Target, a PKD domain-containing protein from Geodermatophilaceae (possibly one domain of it): MGGWLSFARDCVDITALNPPPSPGEVFRYFQTLPLPELVTQQQPPGNGLAGLPVIFFTDGSQTTQTFTVTIRGFTVDIVATATGFTWHTGDGAELTTTDPGAPYPDHTVTHDYRSGTYTASLTTTWSGTFSVNGGASADVPGTTTTDGPPVTFTVLQARPVLTNPYD

Starting nanobody binder, numbered sequentially: QVQLVESGGGLVQAGGSLRLSCAASGSTSSIIKTGWYRQAPGKQRELVAAIKDGSSTEYGDFVKGRFTISRGNAKNTVYLQMNSLSVEDTAVYYCAAQLRGPLGYDIYYWGQGTQVTVSS

Folding the sequences together gives this model.
Amino acid sequence: MGGWLSFARDCVDITALNPPPSPGEVFRYFQTLPLPELVTQQQPPGNGLAGLPVIFFTDGSQTTQTFTVTIRGFTVDIVATATGFTWHTGDGAELTTTDPGAPYPDHTVTHDYRSGTYTASLTTTWSGTFSVNGGASADVPGTTTTDGPPVTFTVLQARPVLTNPYD
Amino acid sequence: QVQLVESGGGLVQAGGSLRLSCAASGSTSSIIKTGWYRQAPGKQRELVAAIKDGSSTEYGDFVKGRFTISRGNAKNTVYLQMNSLSVEDTAVYYCAAQLRGPLGYDIYYWGQGTQVTVSS
């Protein structure tokens, strides 16, 4: 409960000395949360083929993360939600989605490659909500990002086999 | 980063047993306590059991010796053995990790939860 101090028979409300965390203060803590660095998965999981799109996805079960932190004696419940996915395809393209993708056959994120070797990665954008001491939920003002580990794969070129009958 | 994967929930007859597991991965060296909490519909989340780095344990009062928390050999998995289950134990069971944040503040990271349903 907020405290009162009496000075010369007057009371002073000391809530201003330890006010509830503001949204801006919560955002600073939000940026420090150990959010997952979501892993890029691809199909096919080995080598790709030119002319066959590569499918990208990540684990959708990790896209909501729940934390409780204590800030100056206040209990702050935070729900972080992955709201943006930037797929770095490794060939200079970037794909931006609001979903975490899915494997075949429900896939939503694909990219066509020429033959070559590529390194892909995923940047996840996290938004949040919070409540203080079980109070009303409010939005965290701003976002934070995590960068997942890179994955390297090769896209092969399919060619007809030419044979020399005189060897 | 810390990831928690719960398993072992399900449907069980009253008087029966379940074993829940919580596998932690990632930056697990920052974990100072791992535990189980439960929440039934319309009720507040409550402590079931917790285990600290030094293997000290604590239990919610309603447990009354029926549940046992333990740590696996790799120290990244925590188990909850639940015996003598009753309908009142029906809830979503959440694994939680207490982490020491930067500058000394505490963070509780919550798993996704696993449903335990006890039929009469």

All structures and changes in binding here are computed predictions, not measurements.

## Design 1

Is the S55G+Y108V variant a stronger binder?

Prediction: Yes, stronger. In the binder's CDR3 loop, Val108 gives up tyrosine's packing against target Thr68 but keeps their backbone hydrogen bond. Valine favors extended strands, which may suit this pairing, though S55G in CDR2 could contribute without any lasting contact. This design becomes the template, the best so far and the base for further mutations.

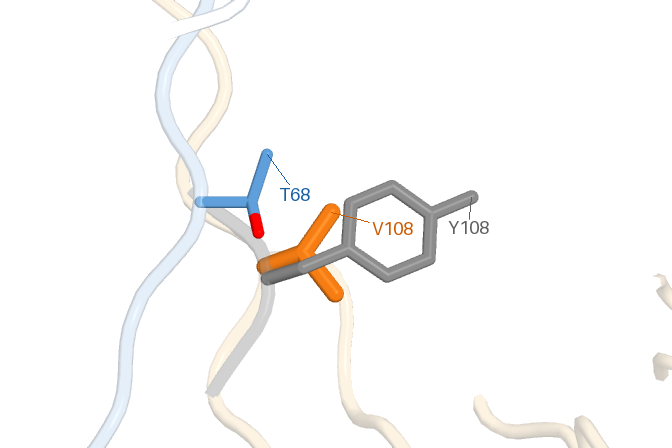
Y108V beside target Thr68, with the old side chain gray, the new one orange and target residues blue. Throughout, dashed lines are the polar contacts of just the one model drawn; only those that persist from model to model count as bonds in the text.

## Design 2

Is P102L+D106T an upgrade?

Prediction: No, more of a sidegrade. Thr106 gains a backbone hydrogen bond with target Thr70, but Leu102 loses proline's packing on target Thr32, and binder Gln1 and Ile107 also shed contacts. Gains and losses may cancel, and the template stays.

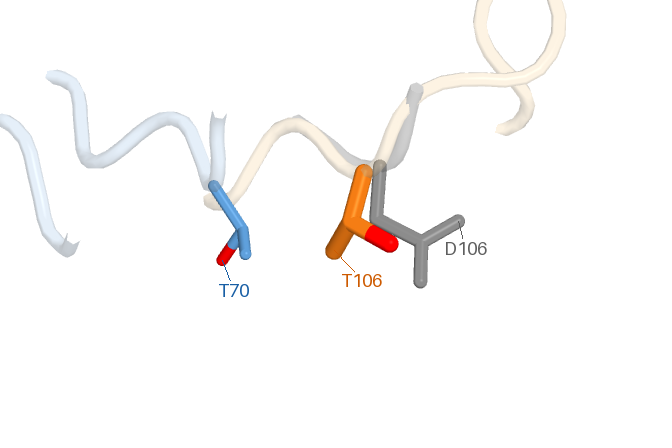
D106T beside target Thr70.

## Design 3

Which better describes P102I+V108T: a stronger binder than the template, or a weaker one?

Prediction: A weaker one. Ile102 only grazes target Thr32, where proline packs, while Thr108 keeps the backbone bond with target Thr68. Losing proline's rigidity or adding polarity at 108 could be responsible. Neither mutation is kept.

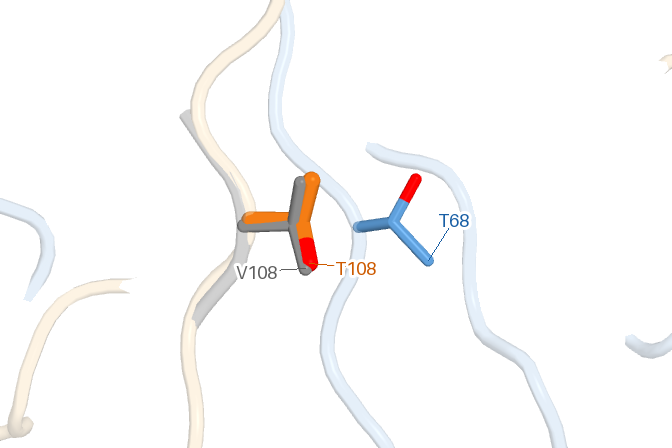
V108T beside target Thr68.

## Design 4

What verdict describes the binding consequence of T34I+Y109I?

Prediction: Improvement. Ile109 trades tyrosine's hydrogen bond and packing with target Gln65 for contact with target Pro34, and still meets Phe67. An aliphatic side chain plausibly suits these nonpolar neighbors, although the CDR1 mutation T34I may help indirectly. Both enter the template.

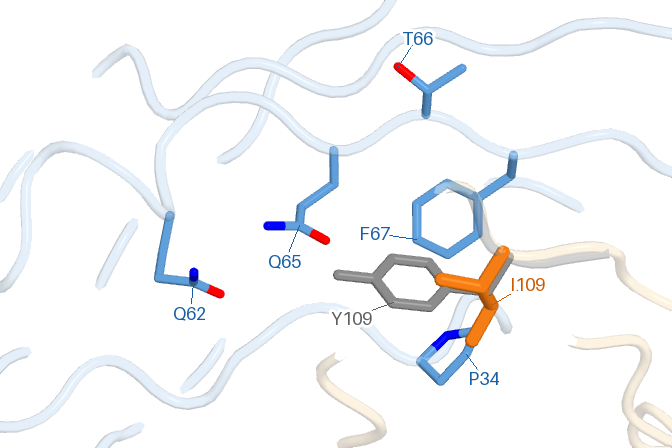
Y109I with target Pro34, Gln65 and Phe67.

## Design 5

Does Y105F+I107V make this a better binder?

Prediction: No, it's much the same. Lacking a hydroxyl, Phe105 packs against target Thr32 instead of hydrogen bonding to it, and leaves Tyr29 and Val69. Val107 holds target Phe67 and Val69 while exchanging Leu33 for Pro34. These conservative mutations seem tolerated but are not adopted.

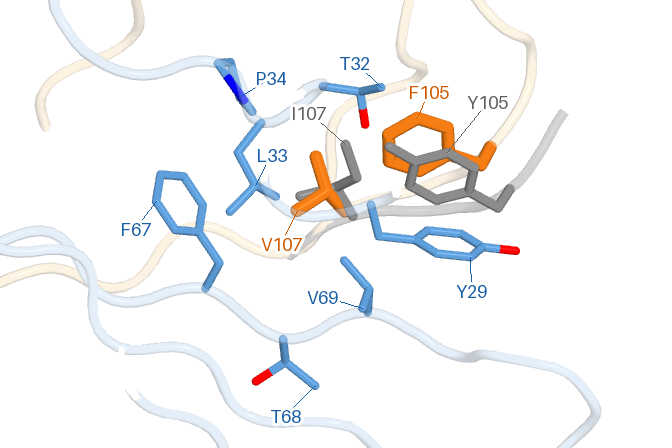
Y105F+I107V with target Tyr29, Thr32, Leu33, Phe67 and Val69.

## Design 6

Does I107V+V108P retain, exceed or fall short of the template's binding?

Prediction: It falls far short. No reliable bound arrangement emerges. Valine at 107 is tolerated in Design 5, so suspicion falls on Pro108, which lacks the amide hydrogen that backbone pairing with target Thr68 probably needs. The template stands.

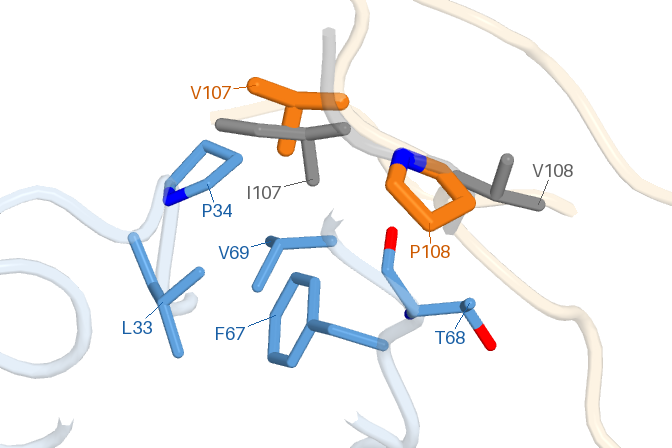
I107V+V108P laid onto the template's pose, near target Phe67, Thr68 and Val69.

## Design 7

Is the I107W variant a stronger binder?

Prediction: No, it's a much weaker binder. Trp107 keeps isoleucine's target partners Leu33, Phe67 and Val69 and adds Tyr29, Thr68 and Ile78, while binder Tyr105 shifts its hydrogen bond from target Thr32 to Tyr29. Despite touching more, the bulky ring may distort the fit. Ile107 stays.

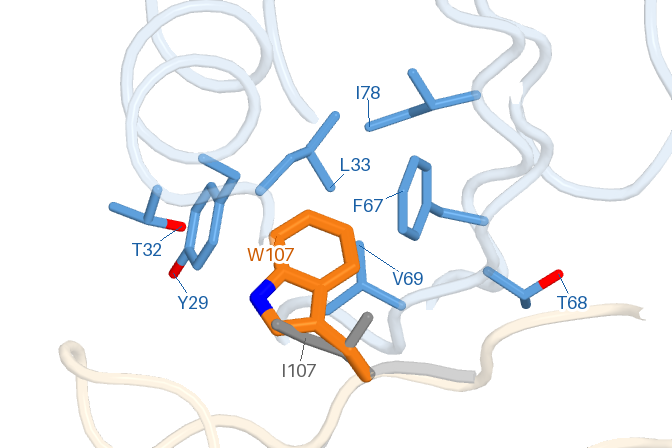
I107W among target Tyr29, Leu33, Phe67, Val69 and Ile78.

## Design 8

Is I107T+I109Y an upgrade?

Prediction: No, a downgrade. Thr107 loses target Leu33 and brings a hydroxyl to the nonpolar Phe67 and Val69, probably a poor match. Tyr109 regains target Gln65 at the expense of Pro34 and may share the blame. Both are discarded.

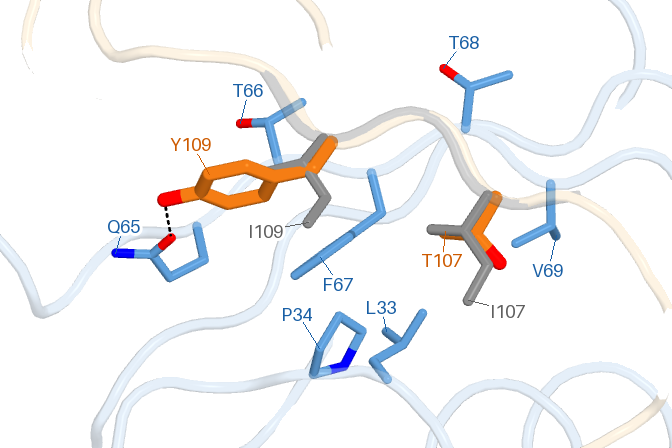
I107T+I109Y with target Leu33, Pro34, Gln65, Phe67 and Val69.

## Design 9

Is D106E+I109Y better described as a stronger binder than the template, or a weaker one?

Prediction: Neither; it binds about equally. Glu106 forms a backbone hydrogen bond with target Thr70, and Tyr109 again swaps target Pro34 for Gln65. Either the mutations offset each other or neither matters much. The template is unchanged.

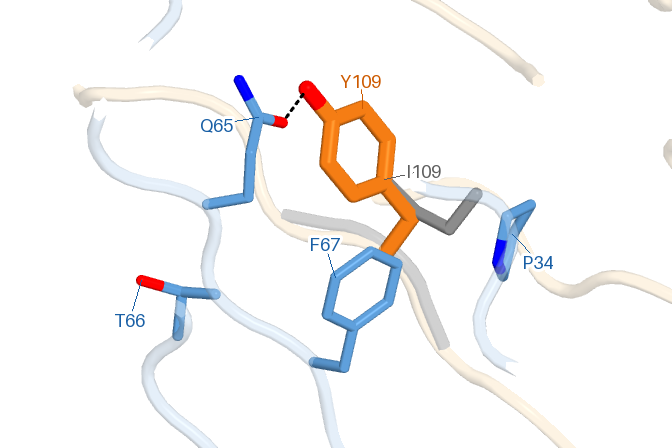
I109Y with target Pro34, Gln65, Thr66 and Phe67.

## Design 10

What does I109L do to binding?

Prediction: Improvement. Leu109 stays against target Phe67 but leaves Pro34, and binder Gln1 regains target Pro36. The contacts alone do not explain the gain; leucine's different branching may fit more comfortably against the aromatic ring. Leu109 joins the template.

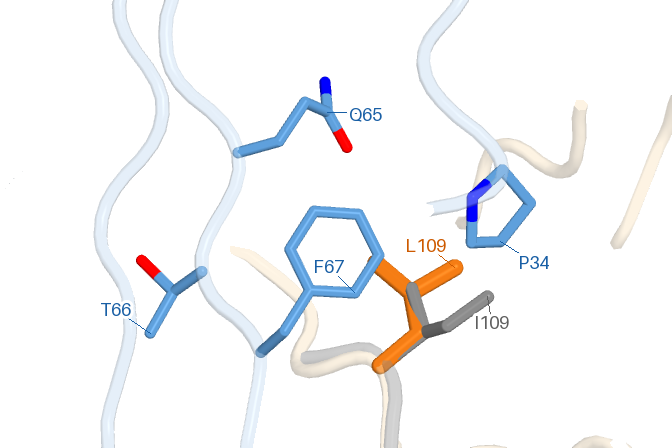
I109L with target Pro34, Gln65, Thr66 and Phe67.

## Design 11

Does V108Q+L109S make this a better binder?

Prediction: No, a far worse one. Gln108 keeps the backbone bond with target Thr68 and packs against it, and Ser109 still touches target Phe67. Small, polar serine probably covers that ring poorly, though losing valine's strand preference could also matter. Neither is carried forward.

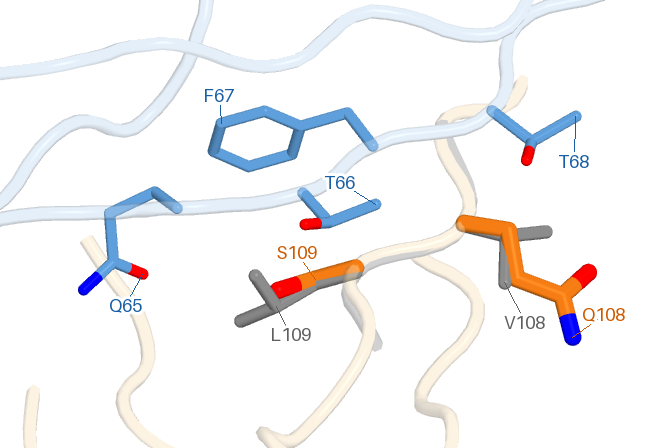
V108Q+L109S along target Gln65, Thr66, Phe67 and Thr68.

## Design 12

Does I107R retain, exceed or fall short of the template's binding?

Prediction: It falls far short. The binder cannot be placed on the target with confidence. Isoleucine sits among target Leu33, Phe67 and Val69, where burying a long, charged arginine is likely costly. The template keeps Ile107.

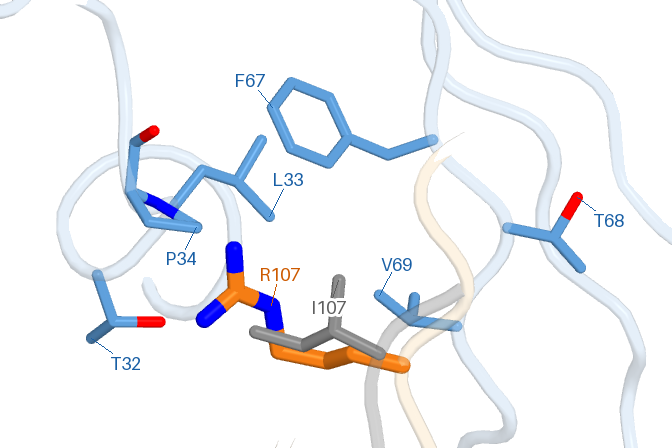
I107R laid onto the template's pose, near target Leu33, Phe67 and Val69.

## Design 13

Is the P102H+I107H variant a stronger binder?

Prediction: No, it's far weaker. With no trustworthy complex, the new contacts are unknown. Polar histidine seems ill suited to Ile107's hydrophobic site, but removing Pro102 from beside target Thr32 may add to the damage. Both mutations are dropped.

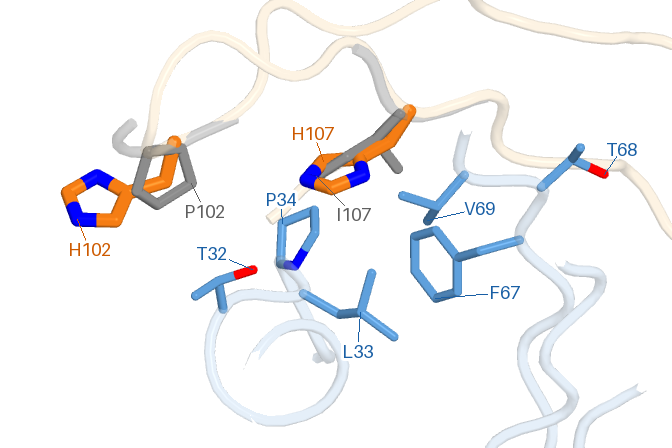
P102H+I107H with target Thr32, Leu33, Phe67 and Val69.

## Design 14

Is G101S+Y105G an upgrade?

Prediction: Yes, an upgrade. Gly105 gives up tyrosine's packing on target Tyr29 and Val69 and its hydrogen bond to Thr32, and binder Ile107 also leaves Val69. Ser101 merely brushes the target helix, but binder Leu103 now packs against Arg28 there and hydrogen bonds through its backbone to Tyr29. Relocating a flexible glycine may let the loop settle differently. Both mutations enter the template.

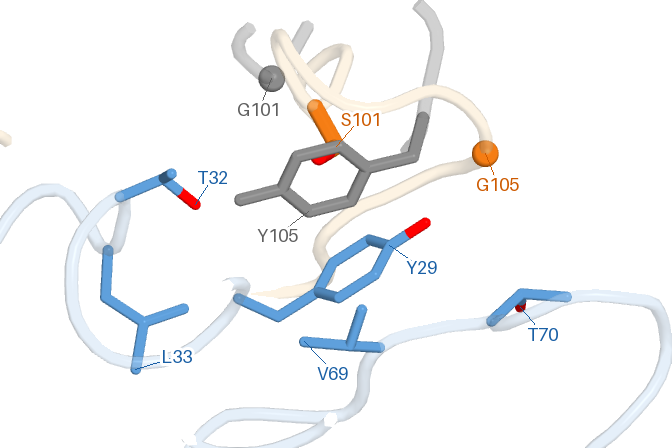
G101S+Y105G with target Tyr29, Thr32, Val69 and Thr70.

## Design 15

Which better describes G104S+D106Y: stronger than the template, or weaker?

Prediction: Neither; it binds comparably. Ser104 gains a hydrogen bond to target Tyr29 as binder Leu103 loses its own, perhaps an even trade. Tyr106 keeps aspartate's backbone bond with target Thr70, and Ile107 regains target Val69. The template stays.

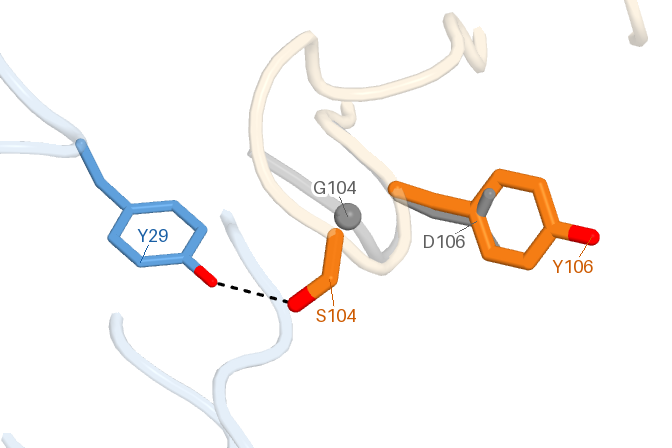
G104S+D106Y with target Tyr29.

## What this target wants

The best overall is Design 14, which carries T34I+S55G+G101S+Y105G+Y108V+Y109L and is predicted to bind far better than the start: QVQLVESGGGLVQAGGSLRLSCAASGSTSSIIKIGWYRQAPGKQRELVAAIKDGGSTEYGDFVKGRFTISRGNAKNTVYLQMNSLSVEDTAVYYCAAQLRSPLGGDIVLWGQGTQVTVSS

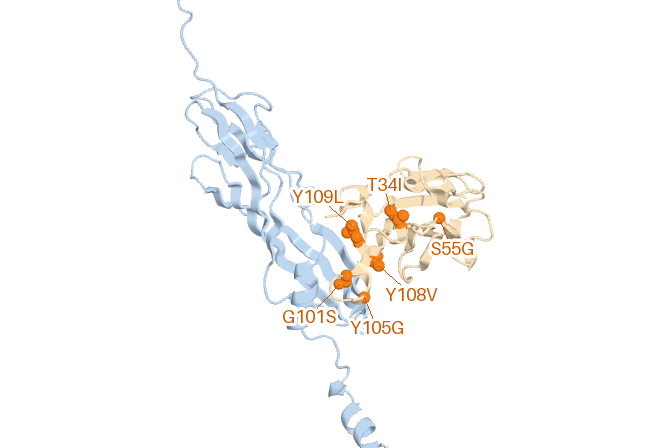
The final complex, target pale blue and binder pale orange, with side chains that differ from the start as orange spheres.

The predictions favor a CDR3 that lies along the target's strand. In the confidently modelled final interface, binder Asp106, Val108 and framework Trp110 pair backbone to backbone with target Thr70, Thr68 and Thr66, respectively. Position 106 appears to accept varied side chains, while valine seems to suit 108.

Between these, the predictions favor medium-sized aliphatic side chains: isoleucine at 107 against target Leu33, Pro34 and Phe67, and leucine at 109 against Phe67. Binder Pro102 and Leu103 cover the target helix, with Ser101 and Gly105 favored as a pair.

They argue against very bulky or charged residues at 107 and, less directly because the mutations come in pairs, against polar residues at 107, proline at 108 and serine at 109.